A binder for this site on an HPt domain-containing protein from Bacteroidota faced a mixed chemical problem. The surface was largely helical, with aromatic and aliphatic side chains interspersed among acids and bases. Covering its nonpolar parts meant also accommodating nearby charges, which are costly to remove from water without a partner.

The target sequence was: MGYRYLNADWVAMMSQDDRELLQDLYNLFSEQCGRLTEFLAQIPKTPPIDSQAANALADLLHKTRGSASSLGIQHIPDAMRALEAEVRSGAAWDSVVSTLHALHSQLNEALGEFRNYIEAQAGR

The starting antibody Fv was: VH: EVKLVESGGGLVQPGGSLRLSCATSGFKALFNNMAWVRQPPGKALEWLAFIRNPGEGDTTDYSASVKGRFTISRDNSQSILYLQMNTLRAEDSATYYCARIAQSGTQRVYWGQGTLVTVSA VL: QVLMTQTPLSLPVSLGDQASISCRSSQSLDKLFEPTYLEWYLQKPGQSPKLLIYKVSNLFSGVPDRFSGSGSGTDFTLKISRVEAEDLGVYYCFQNSYMPRTFGGGTKLEIK

A model of the two together, with the target as the first chain:
């Protein structure tokens, strides 16, 4: 089975000698993705956006990237870093929201890959 | 069983240097964010330094009191965390702890027993 | 840097008393779309700190339910419903929301 985002070598090394670590990091990543989902559900789709909401998004992107990187997730963390930088520099909000929706879809796919991997390791 | 064991403390003159070590076992230190915390005798705990796991690029953060003088690092092949302390001052005298403090959403929290550093003429 | 102020500095009690310890931050620890990362530690004499409460009100594994935490924004409280001898020591609040992380100054819970 091929994974688009999950790095099997990284995850196997992570799970060796610490069977709780993968579950802990997955739980953190899942929580961060959920907070990003909540953000998307509550923000206006068009300008103006206030600086408080922009700062909250930048912080969410930063933390979600960190949790994804800790799991060794491929591709998504670089895109998240780029979007965080655009948000902090004041990029056009409609462009930010469009990119954010695309990243959110990729994050959900990555969550699915990890859920399947963890269940396969536990269940047989 | 999880163990964090600090070593390398002792008596040092002002302006001197020490390197503290924290040997870890019973958890995968390589993939954990780790910290150093100190406590001067009879005083409050002070967070000093933080190193992130390799997935986050081993990035570091420091308290203002030690930034530029102390360096946190680790050797993941040996499960050892380090604190290099340069330009030591009398106010750096404390018990130094290595720790895995709460990583957002996780409840696995571990502290060592500490190593004493005394900076005295 | 977020300053964490604890009161009282010393809290003398009799066994069986209720105890209440306050922690105030110099800025709100609440962030949009995140839990509030306020923690409480107990340090007994000669020991390393032990986590009691995380995310304001969640008991850490193995901590008795006579401990409770509450608060939001800048004001947080740790309560002990009936103090036992094993509860004596120094209590620290700790904010894990902002870099650098910061501890409060400590509150010594001691027998009258």
């Amino acid at each position: 089975m091929g994974y688009r985002y999950l790095n099997a070598d990284w995850v196997a090394m992570m799970s060796q000698d610490d069977r709780e670590l993968l579950q802990d990091l997955y739980n953190l990543f899942s929580e961060q993705c959920g907070r990003l989902t909540e953000f998307l559900a509550q923000i206006p789709k068009t300008p103006p956006i206030d600086s408080q909401a922009a700062n909250a998004l930048a912080d969410l992107l930063h933390k979600t990237r960190g949790s994804a990187s800790s799991l060794g997730i491929q591709h998504i963390p670089d895109a998240m870093r780029a979007l965080e930088a655009e948000v902090r520099s004041g990029a056009a909000w409609d462009s930010v929201v469009s990119t954010l929706h695309a990243l959110h879809s990729q994050l959900n796919e990555a969550l699915g890959e990890f859920r399947n991997y963890i269940e396969a390791q536990a269940g047989r | 069983e999880v163990k964090l064991v600090e070593s390398g403390g002792g008596l040092v003159q002002p302006g001197g240097s020490l390197r503290l070590s924290c040997a870890t076992s019973g958890f995968k230190a390589l993939f954990n964010n780790m910290a150093w915390v100190r406590q001067p005798p009879g005083k409050a705990l002070e967070w000093l330094a933080f190193i992130r796991n390799p997935g986050e690029g081993d990035t570091t953060d420091y308290s203002a009191s030690v930034k530029g003088r102390f360096t946190i690092s680790r050797d993941n092949s040996q499960s050892i965390l380090y604190l290099q302390m340069n330009t030591l001052r009398a106010e750096d005298s404390a018990t130094y702890y290595c720790a895995r403090i709460a990583q957002s959403g996780t409840q696995r929290v571990y502290w060592g027993q500490g190593t004493l550093v005394t900076v005295s003429a | 840097q977020v300053l964490m102020t604890q009161t009282p500095l010393s809290l003398p009690v009799s066994l069986g008393d209720q105890a209440s310890i306050s922690c105030r931050s110099s800025q709100s620890l609440d962030k949009l779309f995140e839990p509030t990362y306020l923690e409480w530690y107990l340090q007994k004499p000669g020991q390393s700190p032990k986590l009691l409460i995380y995310k304001v009100s969640n008991l850490f594994s193995g901590v008795p339910d006579r401990f409770s935490g509450s608060g939001s924004g800048t004001d947080f409280t740790l309560k002990i419903s009936r103090v036992e001898a094993e509860d004596l020591g120094v209590y620290y609040c700790f904010q894990n929301s902002y870099m650098p992380r910061t501890f409060g100054g400590g509150t010594k819970l001691e027998i009258k």

All structures were models, and every outcome was a prediction drawn from a modeled interface, not a measurement. Numbering ran sequentially along each chain. Binder residues are marked heavy or light, and all others belong to the target. Each trial was built on and compared with the incumbent, the best design so far.

Trial 1 changed heavy T to S at position 106 and light S to N at position 97. The threonine had hydrogen-bonded to D24, while the serine had no steady contact. The pair was computed to be favorable and was carried forward. Heavy S106 only grazed D24 and light N97 stayed uninvolved, but heavy R100 gained a salt bridge to D24, and light E34 no longer sat close to the like charge of D59. These indirect electrostatic changes may explain the gain.

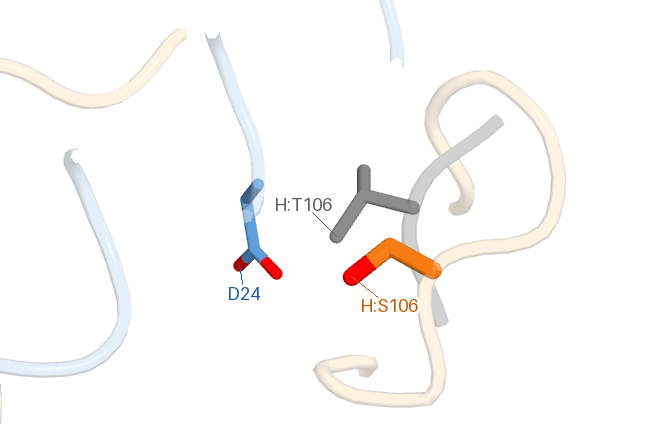
Heavy T to S at position 106 near D24, with the old side chain gray, the new one orange and target residues blue. Throughout, dashed lines are the polar contacts of just the one model drawn; the discussion ignores those that don't recur across predictions.

Trial 2 changed heavy N to Y at position 53 and heavy S to W at position 104, replacing hydrogen-bond partners of S70 and E31, respectively. The result was computed to be strongly unfavorable, and no reliable complex emerged. Large rings may have crowded sites suited to small polar groups.

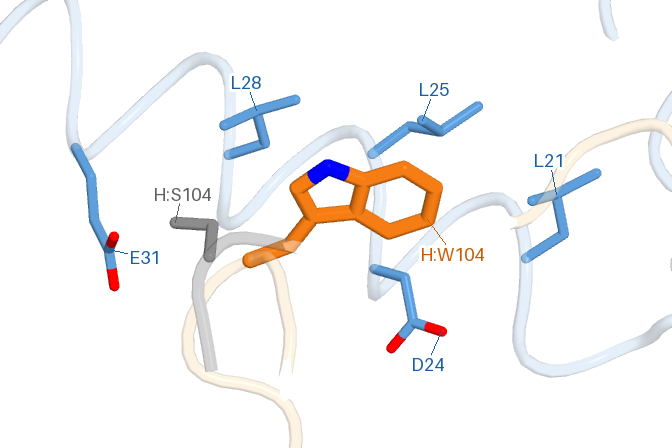
Heavy S to W at position 104, with L21, D24, L25, L28 and E31.

Trial 3 combined heavy N to T at position 32, heavy S to L at position 106, light K to Y at position 31 and light Y to R at position 37. The lysine had paired with D59, close to K63. The rest made slight contacts: heavy N32 with D18 and L21, heavy S106 with D24, and light Y37 with Q32, R35 and K63. This set was computed to be highly unfavorable, leaving the binding geometry uncertain. Removing a salt bridge and placing arginine near target bases were both plausible costs.

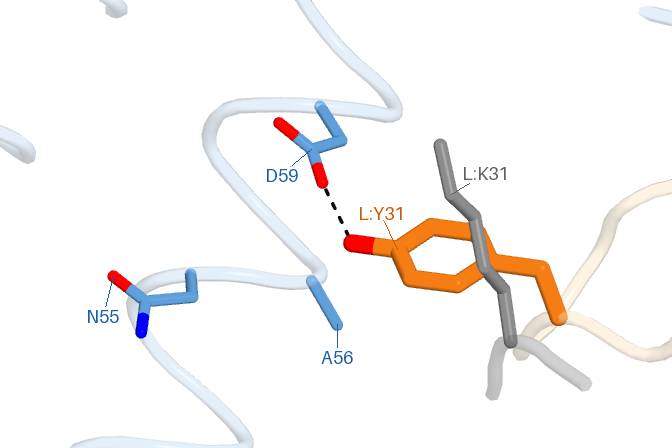
Light K to Y at position 31, with N55, A56 and D59.

In trial 4, heavy N to H at position 32, at the fringe of D18 and L21, accompanied heavy R to K at position 108, where arginine had formed salt bridges with D18, E20 and D24. The variant was computed to be markedly unfavorable and could not be placed dependably. Lysine kept the charge but lacked arginine's broad hydrogen-bonding group, though the histidine could equally have been responsible.

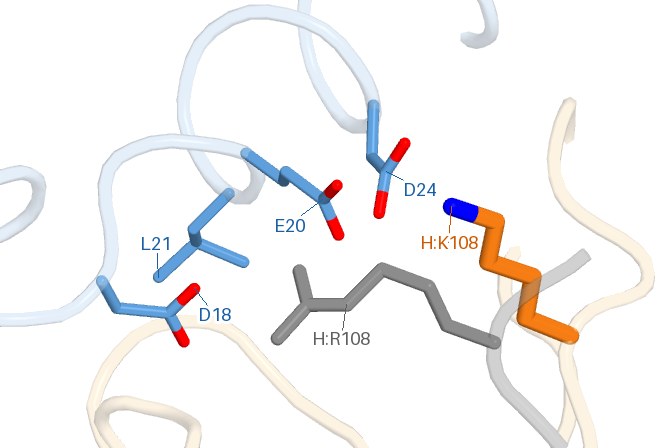
Heavy R to K at position 108, overlaid on the earlier pose with D18, E20, L21 and D24.

Trial 5 changed heavy R to K at position 100, the salt-bridge partner of D24, and light Y to K at position 37, which had brushed Q32, R35 and K63. Computed to be strongly unfavorable, it yielded no trustworthy model. A new positive charge near R35 and K63 may again have been repelled.

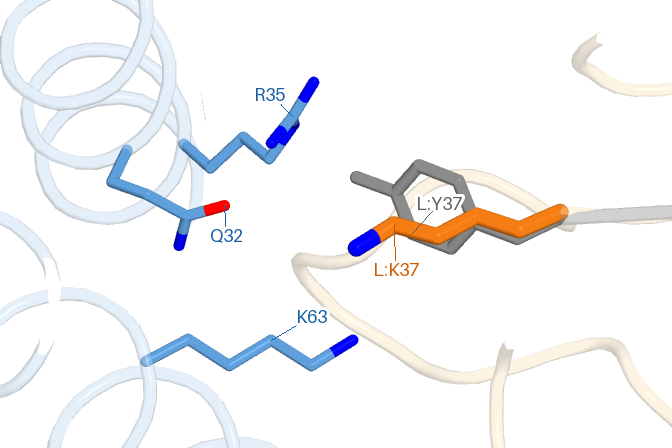
Light Y to K at position 37, overlaid on the earlier pose with Q32, R35 and K63.

Trial 6 made four heavy edits: F to I at position 27, N to K at position 32, G to S at position 55 and R to T at position 108. The first two sites had skimmed D18, the glycine had grazed W10, S69 and S70, and the arginine had engaged the acidic cluster. The combination was computed to be very unfavorable, with no credible placement. Threonine could not replace the salt bridges, but any of the edits might have contributed.

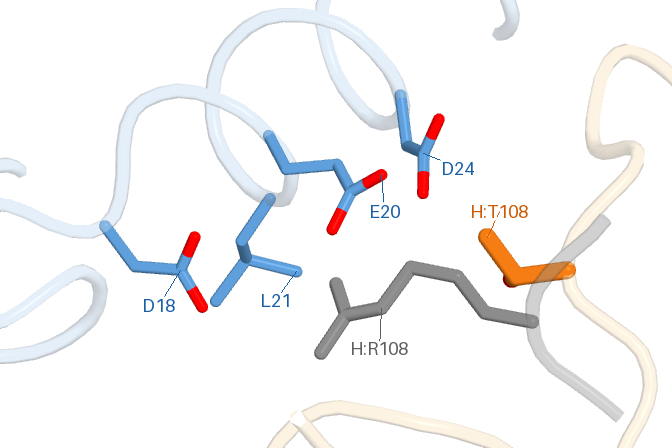
Heavy R to T at position 108, with D18, E20, L21 and D24.

Trial 7 changed heavy F to L at position 31 and light F to N at position 33. The heavy ring had rested against W10, M13, M14 and L21, and the light ring against E38, F39, Q42 and L60. These edits were computed to be sharply unfavorable, and the complex became uncertain. Smaller side chains probably covered these nonpolar patches less fully.

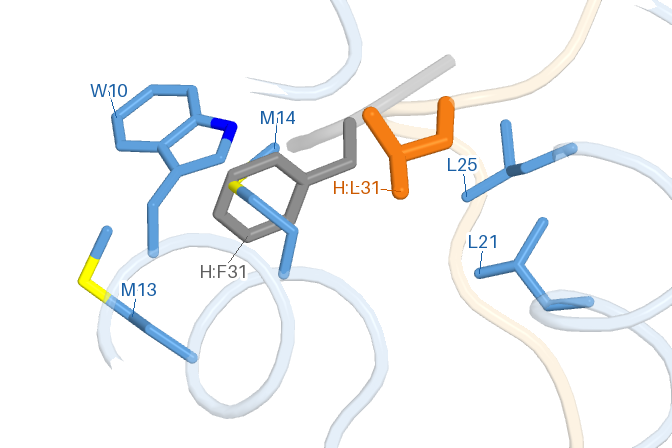
Heavy F to L at position 31, with W10, M13, M14, L21 and L25.

Trial 8 paired heavy N to A at position 32, beside D18 and L21, with heavy N to H at position 53, which had hydrogen-bonded to S70. The outcome was computed to be strongly unfavorable, without a dependable structure. Histidine, like tyrosine earlier, may have fitted poorly where the compact amide met S70.

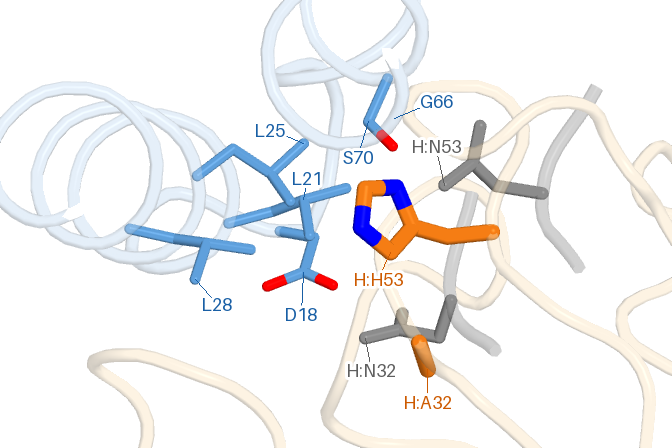
Heavy N to H at position 53 and N to A at position 32, overlaid on the earlier pose with D18, L21, L25, L28, G66 and S70.

Trial 9 changed heavy F to Y at position 31, heavy S to G at position 104, light F to I at position 33 and light P to L at position 35. The rings had covered the W10 and F39 patches, the serine had hydrogen-bonded to E31, and the proline had leaned on R35. The set was computed to be highly unfavorable and gave no convincing arrangement. Altered ring contacts, a missing hydroxyl and a looser loop were all possible causes.

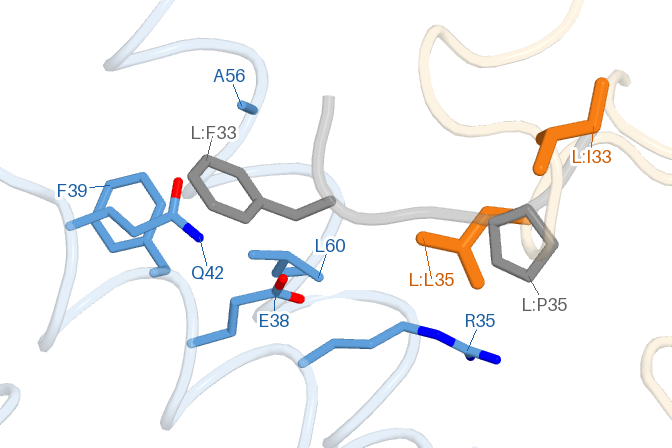
Light F to I at position 33 and P to L at position 35, overlaid on the earlier pose with R35, E38, F39, Q42, A56 and L60.

Trial 10 changed heavy F to L at position 27, marginally in contact with D18, and light F to M at position 33, on the F39 and L60 patch. This too was computed to be strongly unfavorable, with the interface unresolved. Methionine, like isoleucine and asparagine, lacked the flat aromatic face that this patch may have preferred.

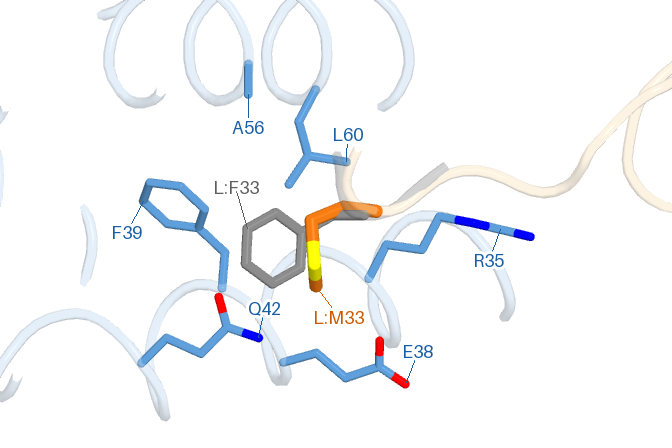
Light F to M at position 33, with R35, E38, F39, Q42, A56 and L60.

In trial 11, heavy N to A at position 32, near D18 and L21, came with light E to D at position 34, where glutamate had lain along K63 and formed a salt bridge with it. The pair was computed to be markedly unfavorable, and no secure model resulted. Aspartate may have been too short, although the alanine's effect was never isolated.

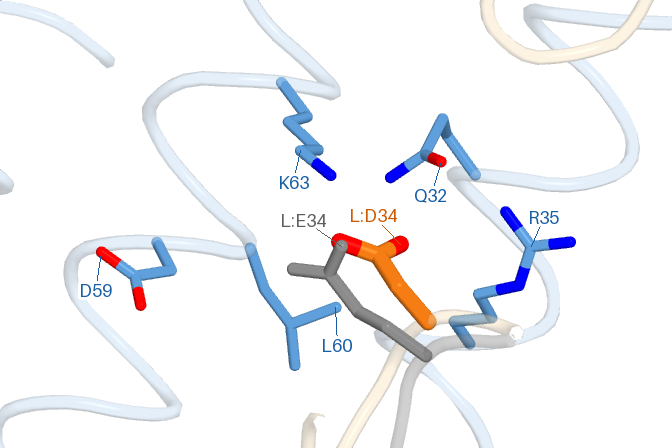
Light E to D at position 34, overlaid on the earlier pose with Q32, R35, D59, L60 and K63.

Trial 12 combined heavy K to H at position 28, heavy N to K at position 32, heavy P to V at position 54 and light E to M at position 34. The old residues had met, respectively, D17 and D18, the edges of D18 and L21, W10, and K63. The variant was computed to be very unfavorable, its placement doubtful. Methionine offered length without charge, suggesting that K63 might need both in a partner.

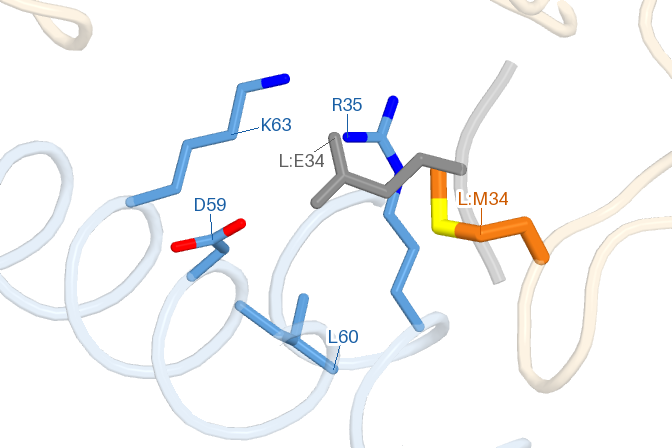
Light E to M at position 34, with R35, D59, L60 and K63.

Trial 13 changed heavy E to P at position 56, which had touched G66 and hydrogen-bonded to S70, and light Y to W at position 37, loosely beside Q32, R35 and K63. The change was computed to be unfavorable. Proline lay against S69 and S70 without the hydrogen bond, and tryptophan made no lasting contact. These losses perhaps outweighed a new backbone hydrogen bond from heavy G105 to N27.

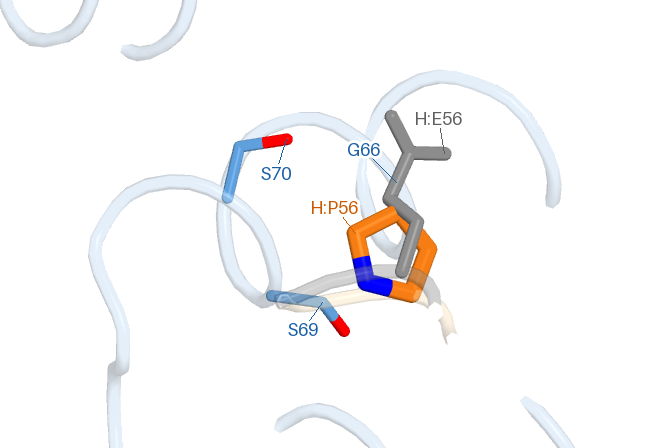
Heavy E to P at position 56, with G66, S69 and S70.

Trial 14 changed heavy P to I at position 54, against W10, and heavy E to Q at position 56, beside G66 and S70. Together they were computed to be favorable and entered the incumbent. Both retained their predecessors' contacts, while heavy R100 lost its bridge to D24 and heavy K28 left D17, so the contacts did not explain the gain. Isoleucine may have covered W10 better, or a neutral amide may have been cheaper to bury.

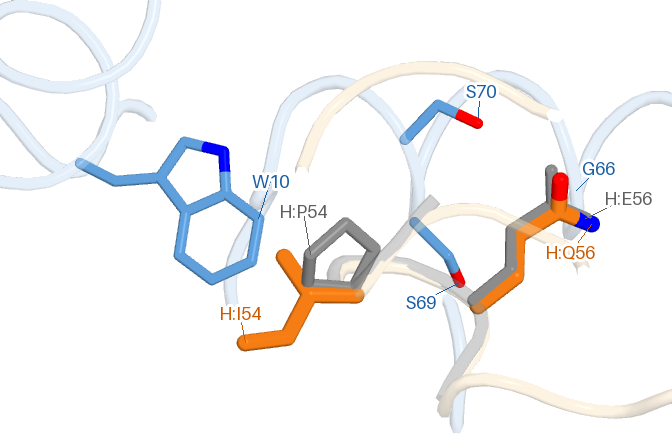
Heavy E to Q at position 56 and P to I at position 54, with W10, G66, S69 and S70.

Trial 15 changed heavy N to Q at position 32, lightly touching D18 and L21, and heavy Q to E at position 56, in contact with G66 and S70. The result was computed to be unfavorable. Heavy Q32 remained peripheral, heavy E56 kept G66 but lost the S70 hydrogen bond, and light E34 lost a salt bridge to R35. Glutamate had bonded to S70 in earlier designs, so any preference for the amide was tentative.

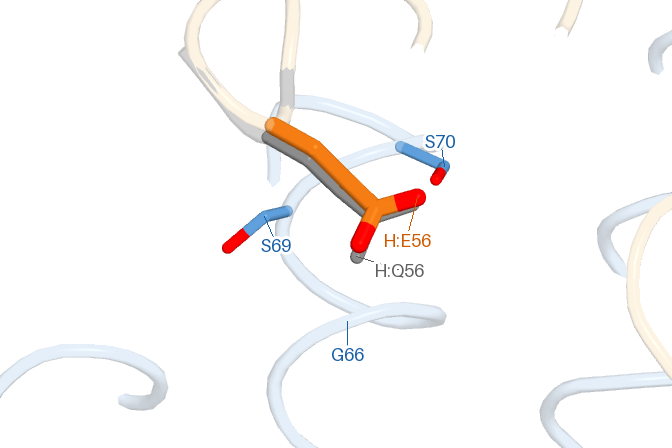
Heavy Q to E at position 56, with G66, S69 and S70.

Trial 16 combined heavy N to Q at position 32, heavy G to L at position 105, heavy Q to G at position 107 and light M to E at position 99. Only the asparagine had kept any contact, faintly, with D18 and L21. The set was computed to be favorable and was retained. Heavy Q32 now hydrogen-bonded to D18 and rested on L21, and heavy L105 settled against L28 and E31; the other two made no steady contact. Added nonpolar burial and the hydrogen bond probably compensated for heavy R108 losing its salt bridges and light E34 again approaching D59.

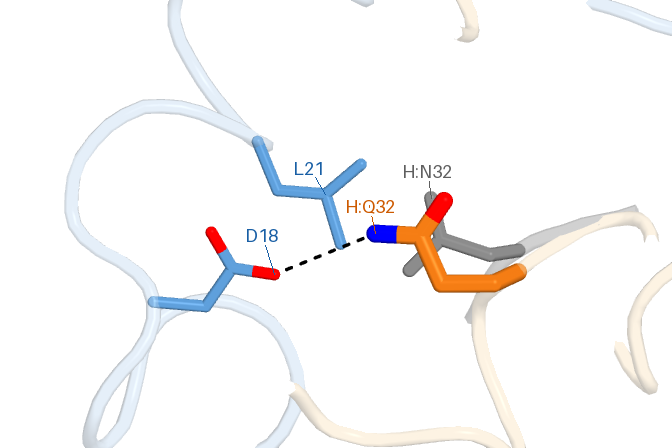
Heavy N to Q at position 32, with D18 and L21.

This design, carrying the edits of trials 1, 14 and 16, was the best overall. It was computed to be far more favorable than the start, with a confidently modeled interface.

Its sequence was: VH: EVKLVESGGGLVQPGGSLRLSCATSGFKALFQNMAWVRQPPGKALEWLAFIRNIGQGDTTDYSASVKGRFTISRDNSQSILYLQMNTLRAEDSATYYCARIAQSLSGRVYWGQGTLVTVSA VL: QVLMTQTPLSLPVSLGDQASISCRSSQSLDKLFEPTYLEWYLQKPGQSPKLLIYKVSNLFSGVPDRFSGSGSGTDFTLKISRVEAEDLGVYYCFQNNYEPRTFGGGTKLEIK

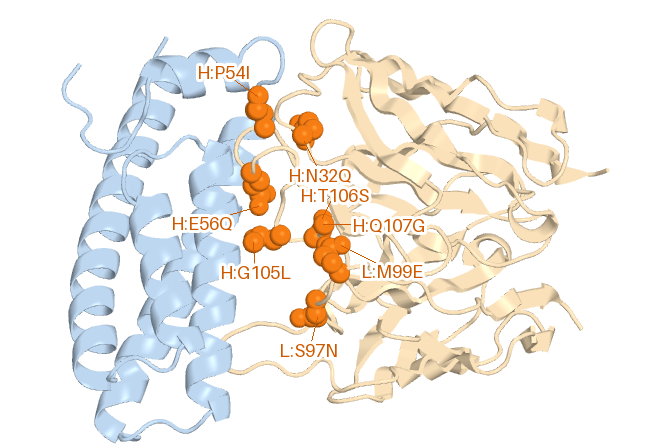
The final complex, with the target pale blue, the binder pale orange and side chains that differ from the start as orange spheres.

Because edits always came in groups, preferences at single positions remained inferences. The predictions favored phenylalanine at heavy 31, against W10, M13 and M14, and at light 33, against F39 and L60, supported by aliphatic side chains at heavy 54 on W10 and heavy 105 on L28. They favored amides at heavy 53 and 56 for S70 and, in the final context, glutamine at heavy 32 for D18. Long charged side chains remained at light 31, 34 and 55, paired with D59, K63 and E31, whereas the salt bridges of heavy R100 and R108 did not persist.

The predictions argued against replacing either phenylalanine, putting rings at heavy 53 or 104, shortening or neutralizing light E34, and adding positive charge at light 37 near R35 and K63.